# Antibody Fv variants against UniProt O46895

Target (UniProt O46895): MGSNKIKNLVQYEIQDFVSLNKMDTKSHDSLNLNVSKKSRYLLHRVLTNQLINNRSGNACTKTRSEVEGGGKKPWKQKGTGNARAGSSNSPLWKGGGVTFGPKPRTFSNKTNKKERLLALTTALYLKSNNTKVINLDNLDFTNLKTRDLVIKCSNLIENYKKDQKILFVAEPTASGLWRYVKNISNVDLIYTTGLDLKKILQAHHIIFTCKALNDVKEVFNEQ

Starting Fv: VH: EVQLVESGGGLVKPGGSLRLSCAASGFTFDDYYMQWVRQAPGKGLEWVGEIYPSSGWTDYNEKFKSRFTISLDNSKNTLYLQMGSLRAEDTAVYYCARESFTLQDWGPGEYFDSWGQGTTVTVSS VL: DIVMTQSPDSLAVSLGERATISCKASQSVDYSKSSYMNWYQQKPGQPPKLLIYDASNRATGIPARFSGSGSGTDFTLTISSLEPEDFATYYCQQSSMWPYTFGQGTKLEIK

Predicted structure:
């Protein structure tokens, strides 16, 4: 059989974040997204690898012997039924009585990069009906208050619920937006230079800026 | 509470077509993979396929892929099963079910925690 | 496809007695420390009802007399003290690989 992925065109209506575009004008943009046919298996494997890598860099207050056992899921709950991908049990520590053998030299980050990109495009496709694109060109950050941002998010998202997580994806030059997002517990922000699979999956709603959407077209064209 | 209500079953001749519906309520429809499962008279359960409402992405048991299409209407929180080229062996009760798995919380696994009452399809000459 | 084989096909047990139903998968349904095996109860004229998920976890509202065990390819559903409402057909189901597959069912009858 051929590739286990399918390319899909996703269209987005662009909304003006300041006015929330009360039907004045409508424009559209789109992404071509590769989607894995075995999406949950791929996502589980890539997410597990992300979580393992994050844990190895966060040991300032704990020893290596504090290995988290019993974690059968990538982050909060038990894992899926399909994956043989790495798990929280994959790292072997010297304190556990296991010696490490030589690692294969034929594997490279290129294989992980291709899988990571496919996981990102797959996740974005699976959330496409809960993804909005906004234009920030007219937003004055000097007069923006945190409450104003919350109100605008609630107006942008149909059937918005306070316990739902919102993820902004913005271009790196939109650094002013972070100042306000950081004060809202259910809203997070990533930049197009640091797309994050865990945050994309955790989000109930994803909001791209127009410039961020253009950036990710270039990132995803390497497929 | 979670409710799934199937409809659209009935008597149809071989080679005919039928569209089943499943109306969903009591949960966030977009968060969950939705399933079709069937049961022929006196027989066990057989997975037909699934759809993810937040994208419309479908996956099928290969047995049915050429004849059955799963779709949805997000504005009505309704799942559909379009069946074509029906055969006598397609006679069964058709259930819709909600899978526990969500992309937001990678749960204990993939199991069907809510089922509708089913709708009966009879294919007979 | 993972073939699920239940035994016995039917079982007659007296009220208050223990019932044991076996399910064997044609290949392992384990991943990490989890076994992706689910159990459903189905009474005549009703849809299936989830009993046990991931081999051993009782679903919400399921009485403690129901328990699941096993790993790899061999799984067991146990009803420790049979009640009249337990008269039904029981199905195992694997969620390790697509397509999801079910066992052929075990009909539990009161002796």

The site centred on the target helix carrying Arg40, Leu43 and His44. It extended to Ile6 and Val35, the stretch from Tyr125 to Asn130, and Leu201 to His204. In the starting design, heavy CDR2 lay along the Tyr125 stretch, heavy CDR3 reached target Leu43 and Leu201, and residues from both chains met target Arg40.

Numbering is sequential along each chain and follows no antibody scheme. Each variant was made from, and compared with, the best design so far, called the reference. All structures and outcomes came from computation, and none was measured in an assay.

## 1. Light Lys33Thr

Light Lys33, in CDR1, only grazed target Gly69. Grafting Lys33Thr onto the starting design left its predicted grip about the same, and the mutation was not kept.

The Fv moved, placing the threonine against target Pro91, while heavy Thr28 and Asp105 gained hydrogen bonds to target Lys161 and the Lys78 backbone, respectively. Heavy Trp57 lost contact with target Leu126, so gains and losses may have cancelled.

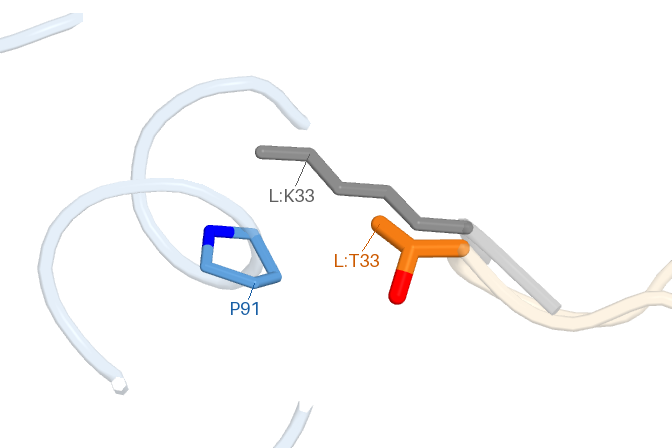
Light Lys33Thr is shown near target Pro91, with the old side chain gray, the new one orange and the target residue blue. In every panel, a dashed line is a polar contact in that particular model; only those that persist from model to model count as bonds in the text.

## 2. Heavy Tyr33Asp + light Trp98Thr

Heavy Tyr33 (CDR1) and light Trp98 (CDR3) both rested against target Arg40. Here the two mutations sharply lowered predicted binding, and the reference stood.

No reliable placement of the Fv emerged. Aromatic rings offer broad faces to an arginine's flat, charged tip, which small polar side chains probably could not replace, even with an added negative charge. The effects of the two mutations were not separated.

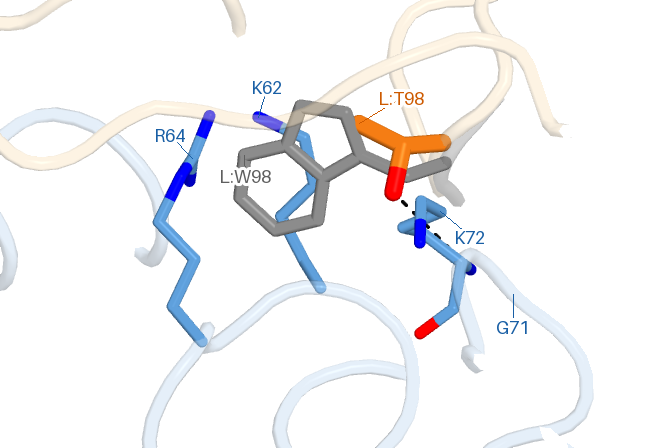
Light Trp98Thr is shown with target Lys62, Arg64, Gly71 and Lys72, the old binder overlaid on the new pose.

## 3. Heavy Glu110Tyr + light Lys33Tyr

Heavy Glu110, in CDR3, formed a salt bridge with target Arg40, while light Lys33 had only its marginal contact with target Gly69. When this variant was compared with the reference, its modelled binding was judged better, and both mutations were carried forward.

Heavy Tyr110 lay against target Arg40, and light Tyr33 brushed target Thr48 and Ile52. As the Fv resettled, heavy Asp31 hydrogen-bonded to target His204 and heavy Gln104 met target Gln202. Since heavy Glu50 and Glu99 already paired with the arginine, another acid may have been dispensable, although either mutation could have supplied the gain.

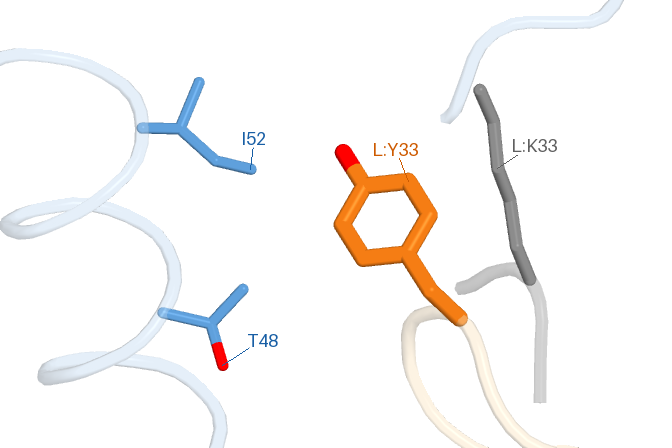
Light Lys33Tyr is shown with target Thr48 and Ile52.

## 4. Heavy Tyr33His

The ring of heavy Tyr33 flanked target Arg40. The Tyr33His variant's affinity was estimated to be far lower than that of the reference, and it was set aside.

The complex was too uncertain for contacts to be read. Histidine is smaller and more polar than tyrosine, and probably made a poorer partner for the arginine. That would also fit the result with aspartate in variant 2.

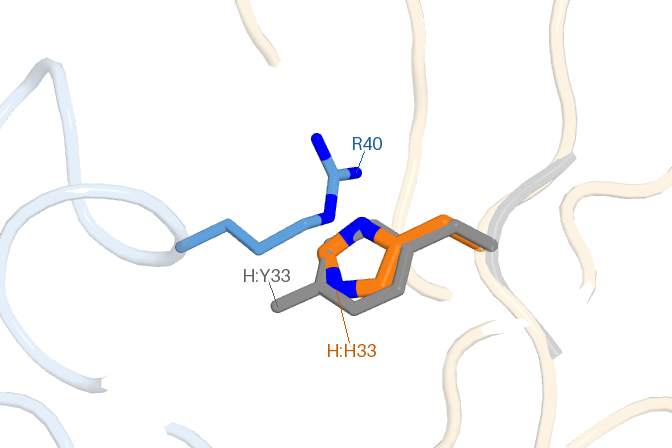
Heavy Tyr33His is shown with target Arg40.

## 5. Heavy Gln35Tyr + heavy Gln104Ser

Heavy Gln35, in CDR1, had no consistent contact with the target, and heavy Gln104, in CDR3, leaned on target Gln202. With both mutations present, the modelled hold loosened greatly, and neither was kept.

The Fv found no dependable binding position. Heavy position 35 usually faces the junction of the variable domains, where a bulky tyrosine could disturb the loops. Shortening heavy Gln104 may also have cost its contact.

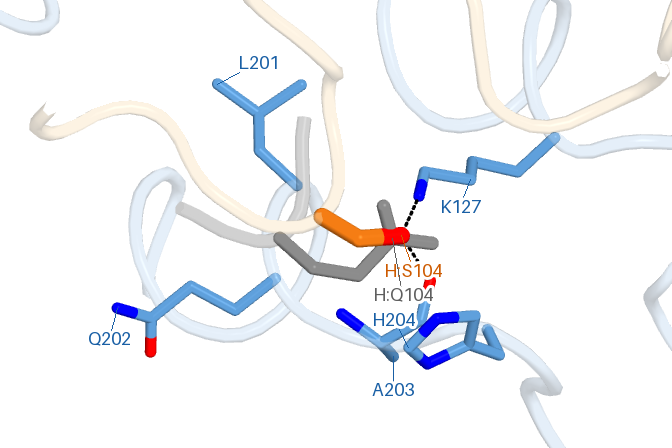
Heavy Gln104Ser is shown with target Lys127 and Leu201 through His204.

## 6. Heavy Glu99His + heavy Tyr110Glu

Both CDR3 residues engaged target Arg40, heavy Glu99 by a salt bridge and heavy Tyr110 by packing. Grafting Glu99His + Tyr110Glu onto the reference severely loosened its predicted grip, and the pair was dropped.

No trustworthy complex was obtained. Glutamate at heavy 110 had been tolerated in the starting design, so losing the heavy Glu99 salt bridge was the likelier cause. An acid elsewhere in the loop apparently could not stand in for it.

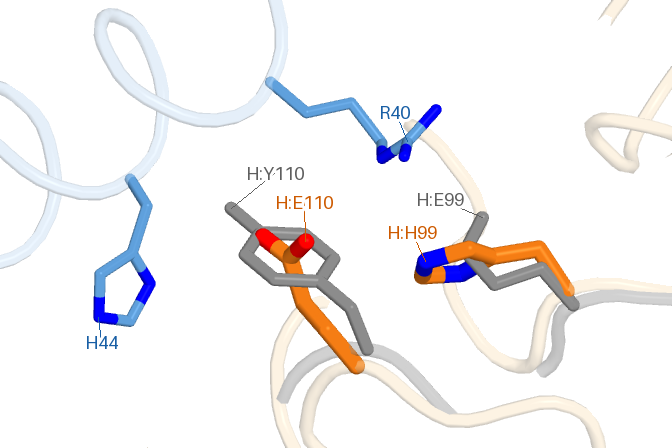
Heavy Glu99His + Tyr110Glu is shown with target Arg40 and His44.

## 7. Heavy Gln35Tyr + heavy Trp57His

Heavy Gln35 stood clear of the target, whereas heavy Trp57, in CDR2, covered target Ile6, Val35, Tyr125 and Leu126. Here the mutations lowered computed binding by a wide margin, leaving the reference in place.

New contacts could not be assigned with confidence. Histidine was plausibly too small and polar for that hydrophobic patch. However, heavy Gln35Tyr also appeared in variant 5 and could have caused both losses.

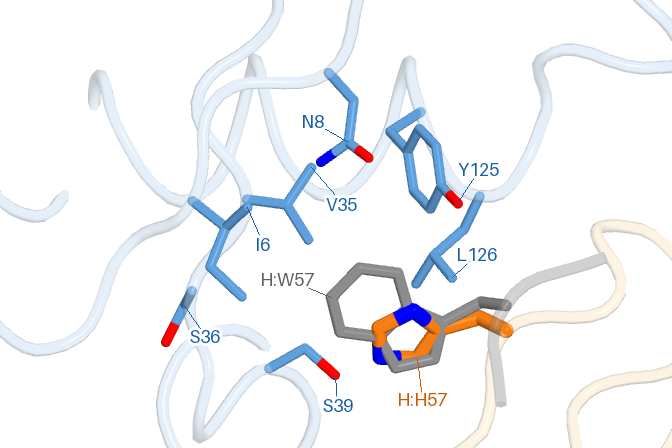
Heavy Trp57His is shown with target Ile6, Asn8, Val35, Ser36, Ser39, Tyr125 and Leu126.

## 8. Heavy Gln35His + light Met97Asp

Heavy Gln35 had no regular partner on the target, and light Met97, in CDR3, made a backbone hydrogen bond to target Tyr41. Set against the reference, this variant's predicted binding was judged better, and it became the new reference.

Light Asp97 kept the backbone bond and added a salt bridge to target Lys38, while heavy His35 just reached target Arg40. In the adjusted complex, heavy Trp57 met target Lys37 and heavy Gln104 hydrogen-bonded to target His204. The new charge pair on this basic surface was a plausible source of the gain, though neither mutation was tried alone.

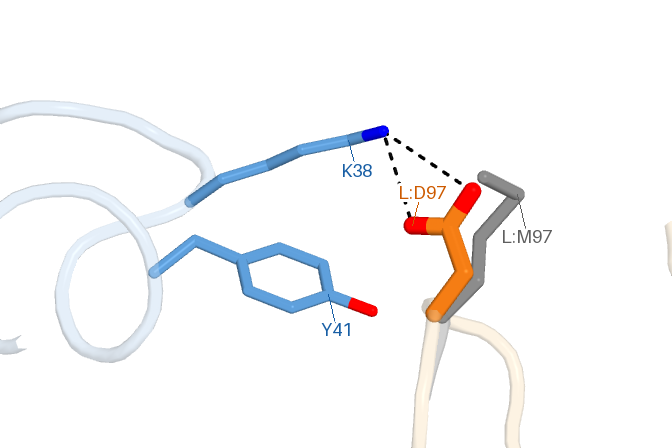
Light Met97Asp is shown with target Lys38 and Tyr41.

## 9. Heavy Tyr110Leu

Heavy Tyr110 lay alongside target Arg40. The Tyr110Leu variant's affinity was estimated to be close to that of the reference, so tyrosine stayed.

Leucine contacted target Arg40 and Tyr41. The Fv repositioned, with heavy Trp106 gaining target Leu51 and Lys198, while heavy Trp57 lost target Ile6 and some hydrogen bonds to target Asn129 and His204 lapsed. Nonpolar bulk seemed to serve about as well as a ring at heavy 110.

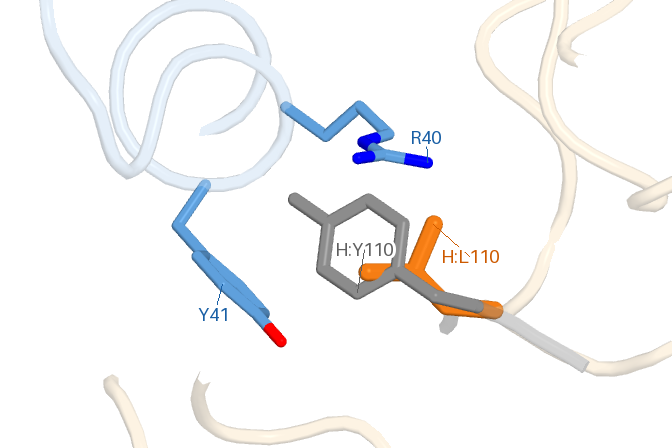
Heavy Tyr110Leu is shown with target Arg40 and Tyr41.

## 10. Heavy His35Ala

Heavy His35 made only glancing contact with target Arg40. Once His35Ala was present, the predicted hold became far looser, and histidine was retained.

The binding arrangement was left unresolved, and so slight a contact did not explain so large a loss. Histidine may have supported the side chains around the arginine, filling a space that glutamine could also occupy, alanine left empty and tyrosine perhaps crowded.

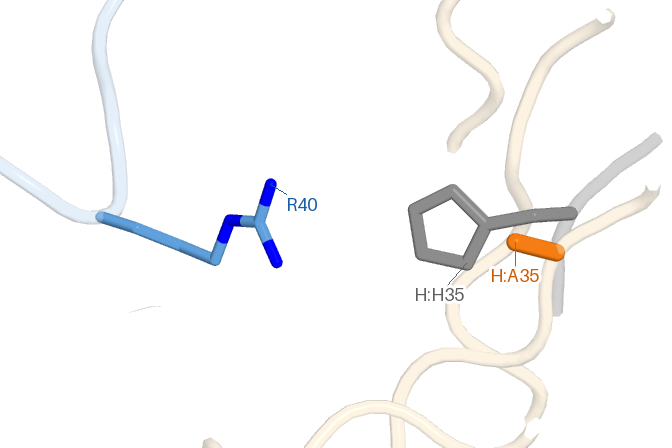
Heavy His35Ala is shown with target Arg40.

## 11. Heavy His35Gln + heavy Trp57Phe

Heavy His35 bordered target Arg40, and heavy Trp57 spanned target Ile6, Val35, Lys37, Tyr125 and Leu126. Grafting His35Gln + Trp57Phe onto the reference greatly weakened its modelled grip, and both mutations were discarded.

The Fv could not be placed reliably. Earlier references had tolerated heavy Gln35, which suggested that phenylalanine covered too little of the tryptophan's patch. Losing the histidine may have contributed as well.

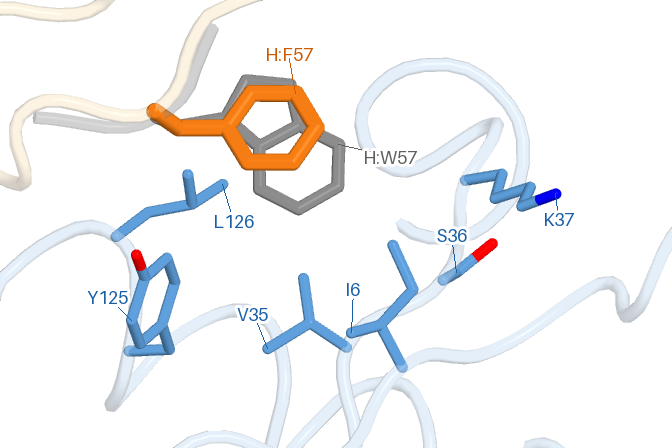
Heavy Trp57Phe is shown with target Ile6, Val35, Ser36, Lys37, Tyr125 and Leu126.

## 12. Heavy Gln104Tyr

Heavy Gln104 formed a hydrogen bond with target His204. Here Gln104Tyr raised predicted binding, and it was carried forward.

The tyrosine settled against target Lys127, Gln202 and His204 and hydrogen-bonded to that lysine. The accompanying movement cost heavy Asp31 its bond to target His204. A broad ring with a polar tip probably bridged these polar residues better than glutamine did.

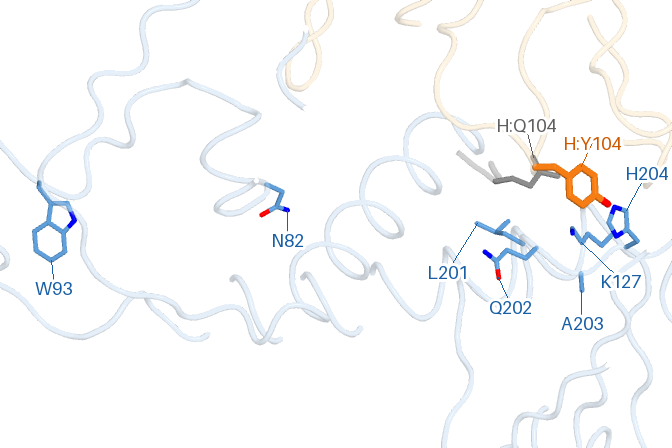
Heavy Gln104Tyr is shown with target residues including Lys127, Gln202 and His204.

## 13. Heavy Trp106Asn

Heavy Trp106, in CDR3, nestled among target Leu43, His44, Leu47 and Leu201. Compared with the reference, the Trp106Asn variant's computed binding was judged worse, so tryptophan stayed.

Heavy Asn106 made a backbone hydrogen bond to target His44 and contacted target Leu47 and Leu51. Heavy Tyr104 and Pro108 moved against target Leu201 and His44, respectively, while heavy Trp57 lost target Lys37. These adjustments apparently could not make up for removing a large hydrophobic ring from a leucine-rich surface.

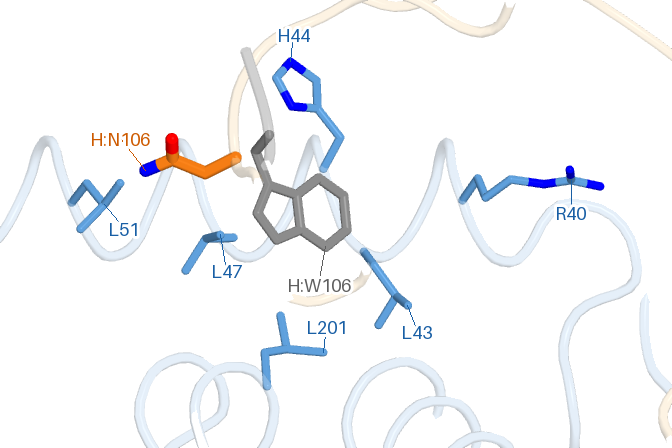
Heavy Trp106Asn is shown with target Arg40, Leu43, His44, Leu47, Leu51 and Leu201.

## 14. Light Asp97Trp + light Tyr100Gly

In light CDR3, Asp97 formed a salt bridge with target Lys38, and Tyr100 skimmed target Arg40. This variant's affinity was estimated to be lower than that of the reference, and it was not adopted.

Light Trp97 rested on target Tyr41, and light Gly100 made no lasting contact. The Fv shifted, giving heavy Trp57 and Asp59 hydrogen bonds to target Ser39 in place of the one from heavy Tyr33. Heavy Pro53 and Ser54 lost backbone bonds to target Asn129. The missing salt bridge, the missing tyrosine or both could have been responsible.

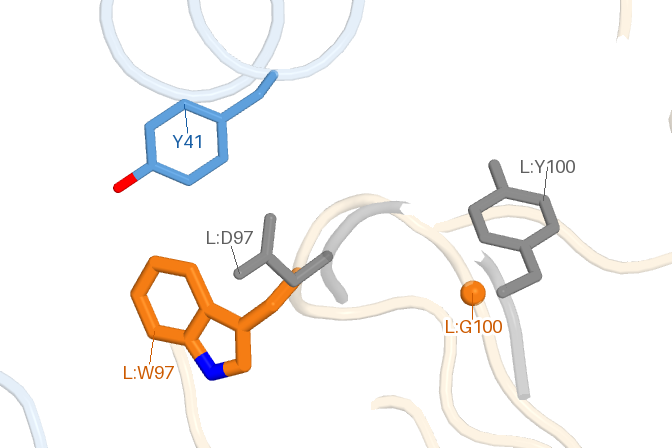
Light Asp97Trp + Tyr100Gly is shown with target Tyr41.

## The best design

Variant 12 was the best overall: VH: EVQLVESGGGLVKPGGSLRLSCAASGFTFDDYYMHWVRQAPGKGLEWVGEIYPSSGWTDYNEKFKSRFTISLDNSKNTLYLQMGSLRAEDTAVYYCARESFTLYDWGPGYYFDSWGQGTTVTVSS VL: DIVMTQSPDSLAVSLGERATISCKASQSVDYSYSSYMNWYQQKPGQPPKLLIYDASNRATGIPARFSGSGSGTDFTLTISSLEPEDFATYYCQQSSDWPYTFGQGTKLEIK

It carried heavy Gln35His + Gln104Tyr + Glu110Tyr and light Lys33Tyr + Met97Asp. Its predicted binding was far better than that of the starting design, and its interface was modelled with moderate confidence.

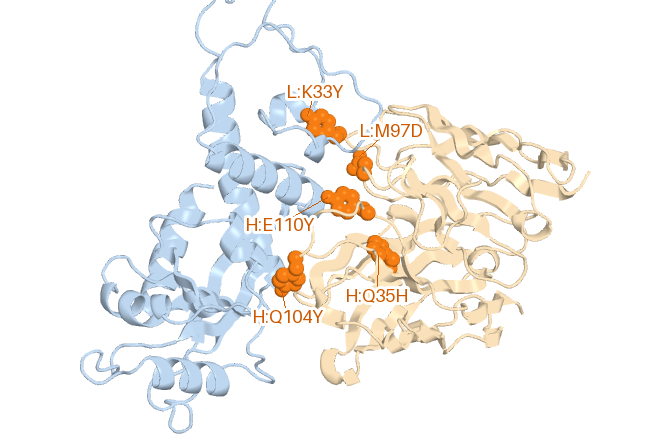
The final complex is shown with the target pale blue, the binder pale orange and the side chains that differ from the start as orange spheres.

## What this target wants from a binder

The predictions favored surrounding target Arg40 with acids at heavy 50 and 99 and aromatic rings at heavy 33, heavy 101 and light 98. Of these, only heavy Tyr33 was tested alone, and heavy Glu50 and Phe101 were never varied. Nearby, heavy 110 accepted tyrosine or leucine, and the best designs had histidine at heavy 35.

Around that centre, they favored tryptophan at heavy 106 for the target's leucine-rich patch, and tyrosine at heavy 104 between target Lys127 and His204. Paired mutations also pointed to tryptophan at heavy 57, over target Ile6, Val35 and Tyr125, and to aspartate at light 97, opposite target Lys38.

The predictions argued against shrinking heavy Tyr33, His35 or Trp106. Less certainly, because these changes came with others, they disfavored tyrosine at heavy 35, smaller residues in place of heavy Trp57, light Trp98 or light Tyr100, and removal of the acid at heavy 99 or light 97.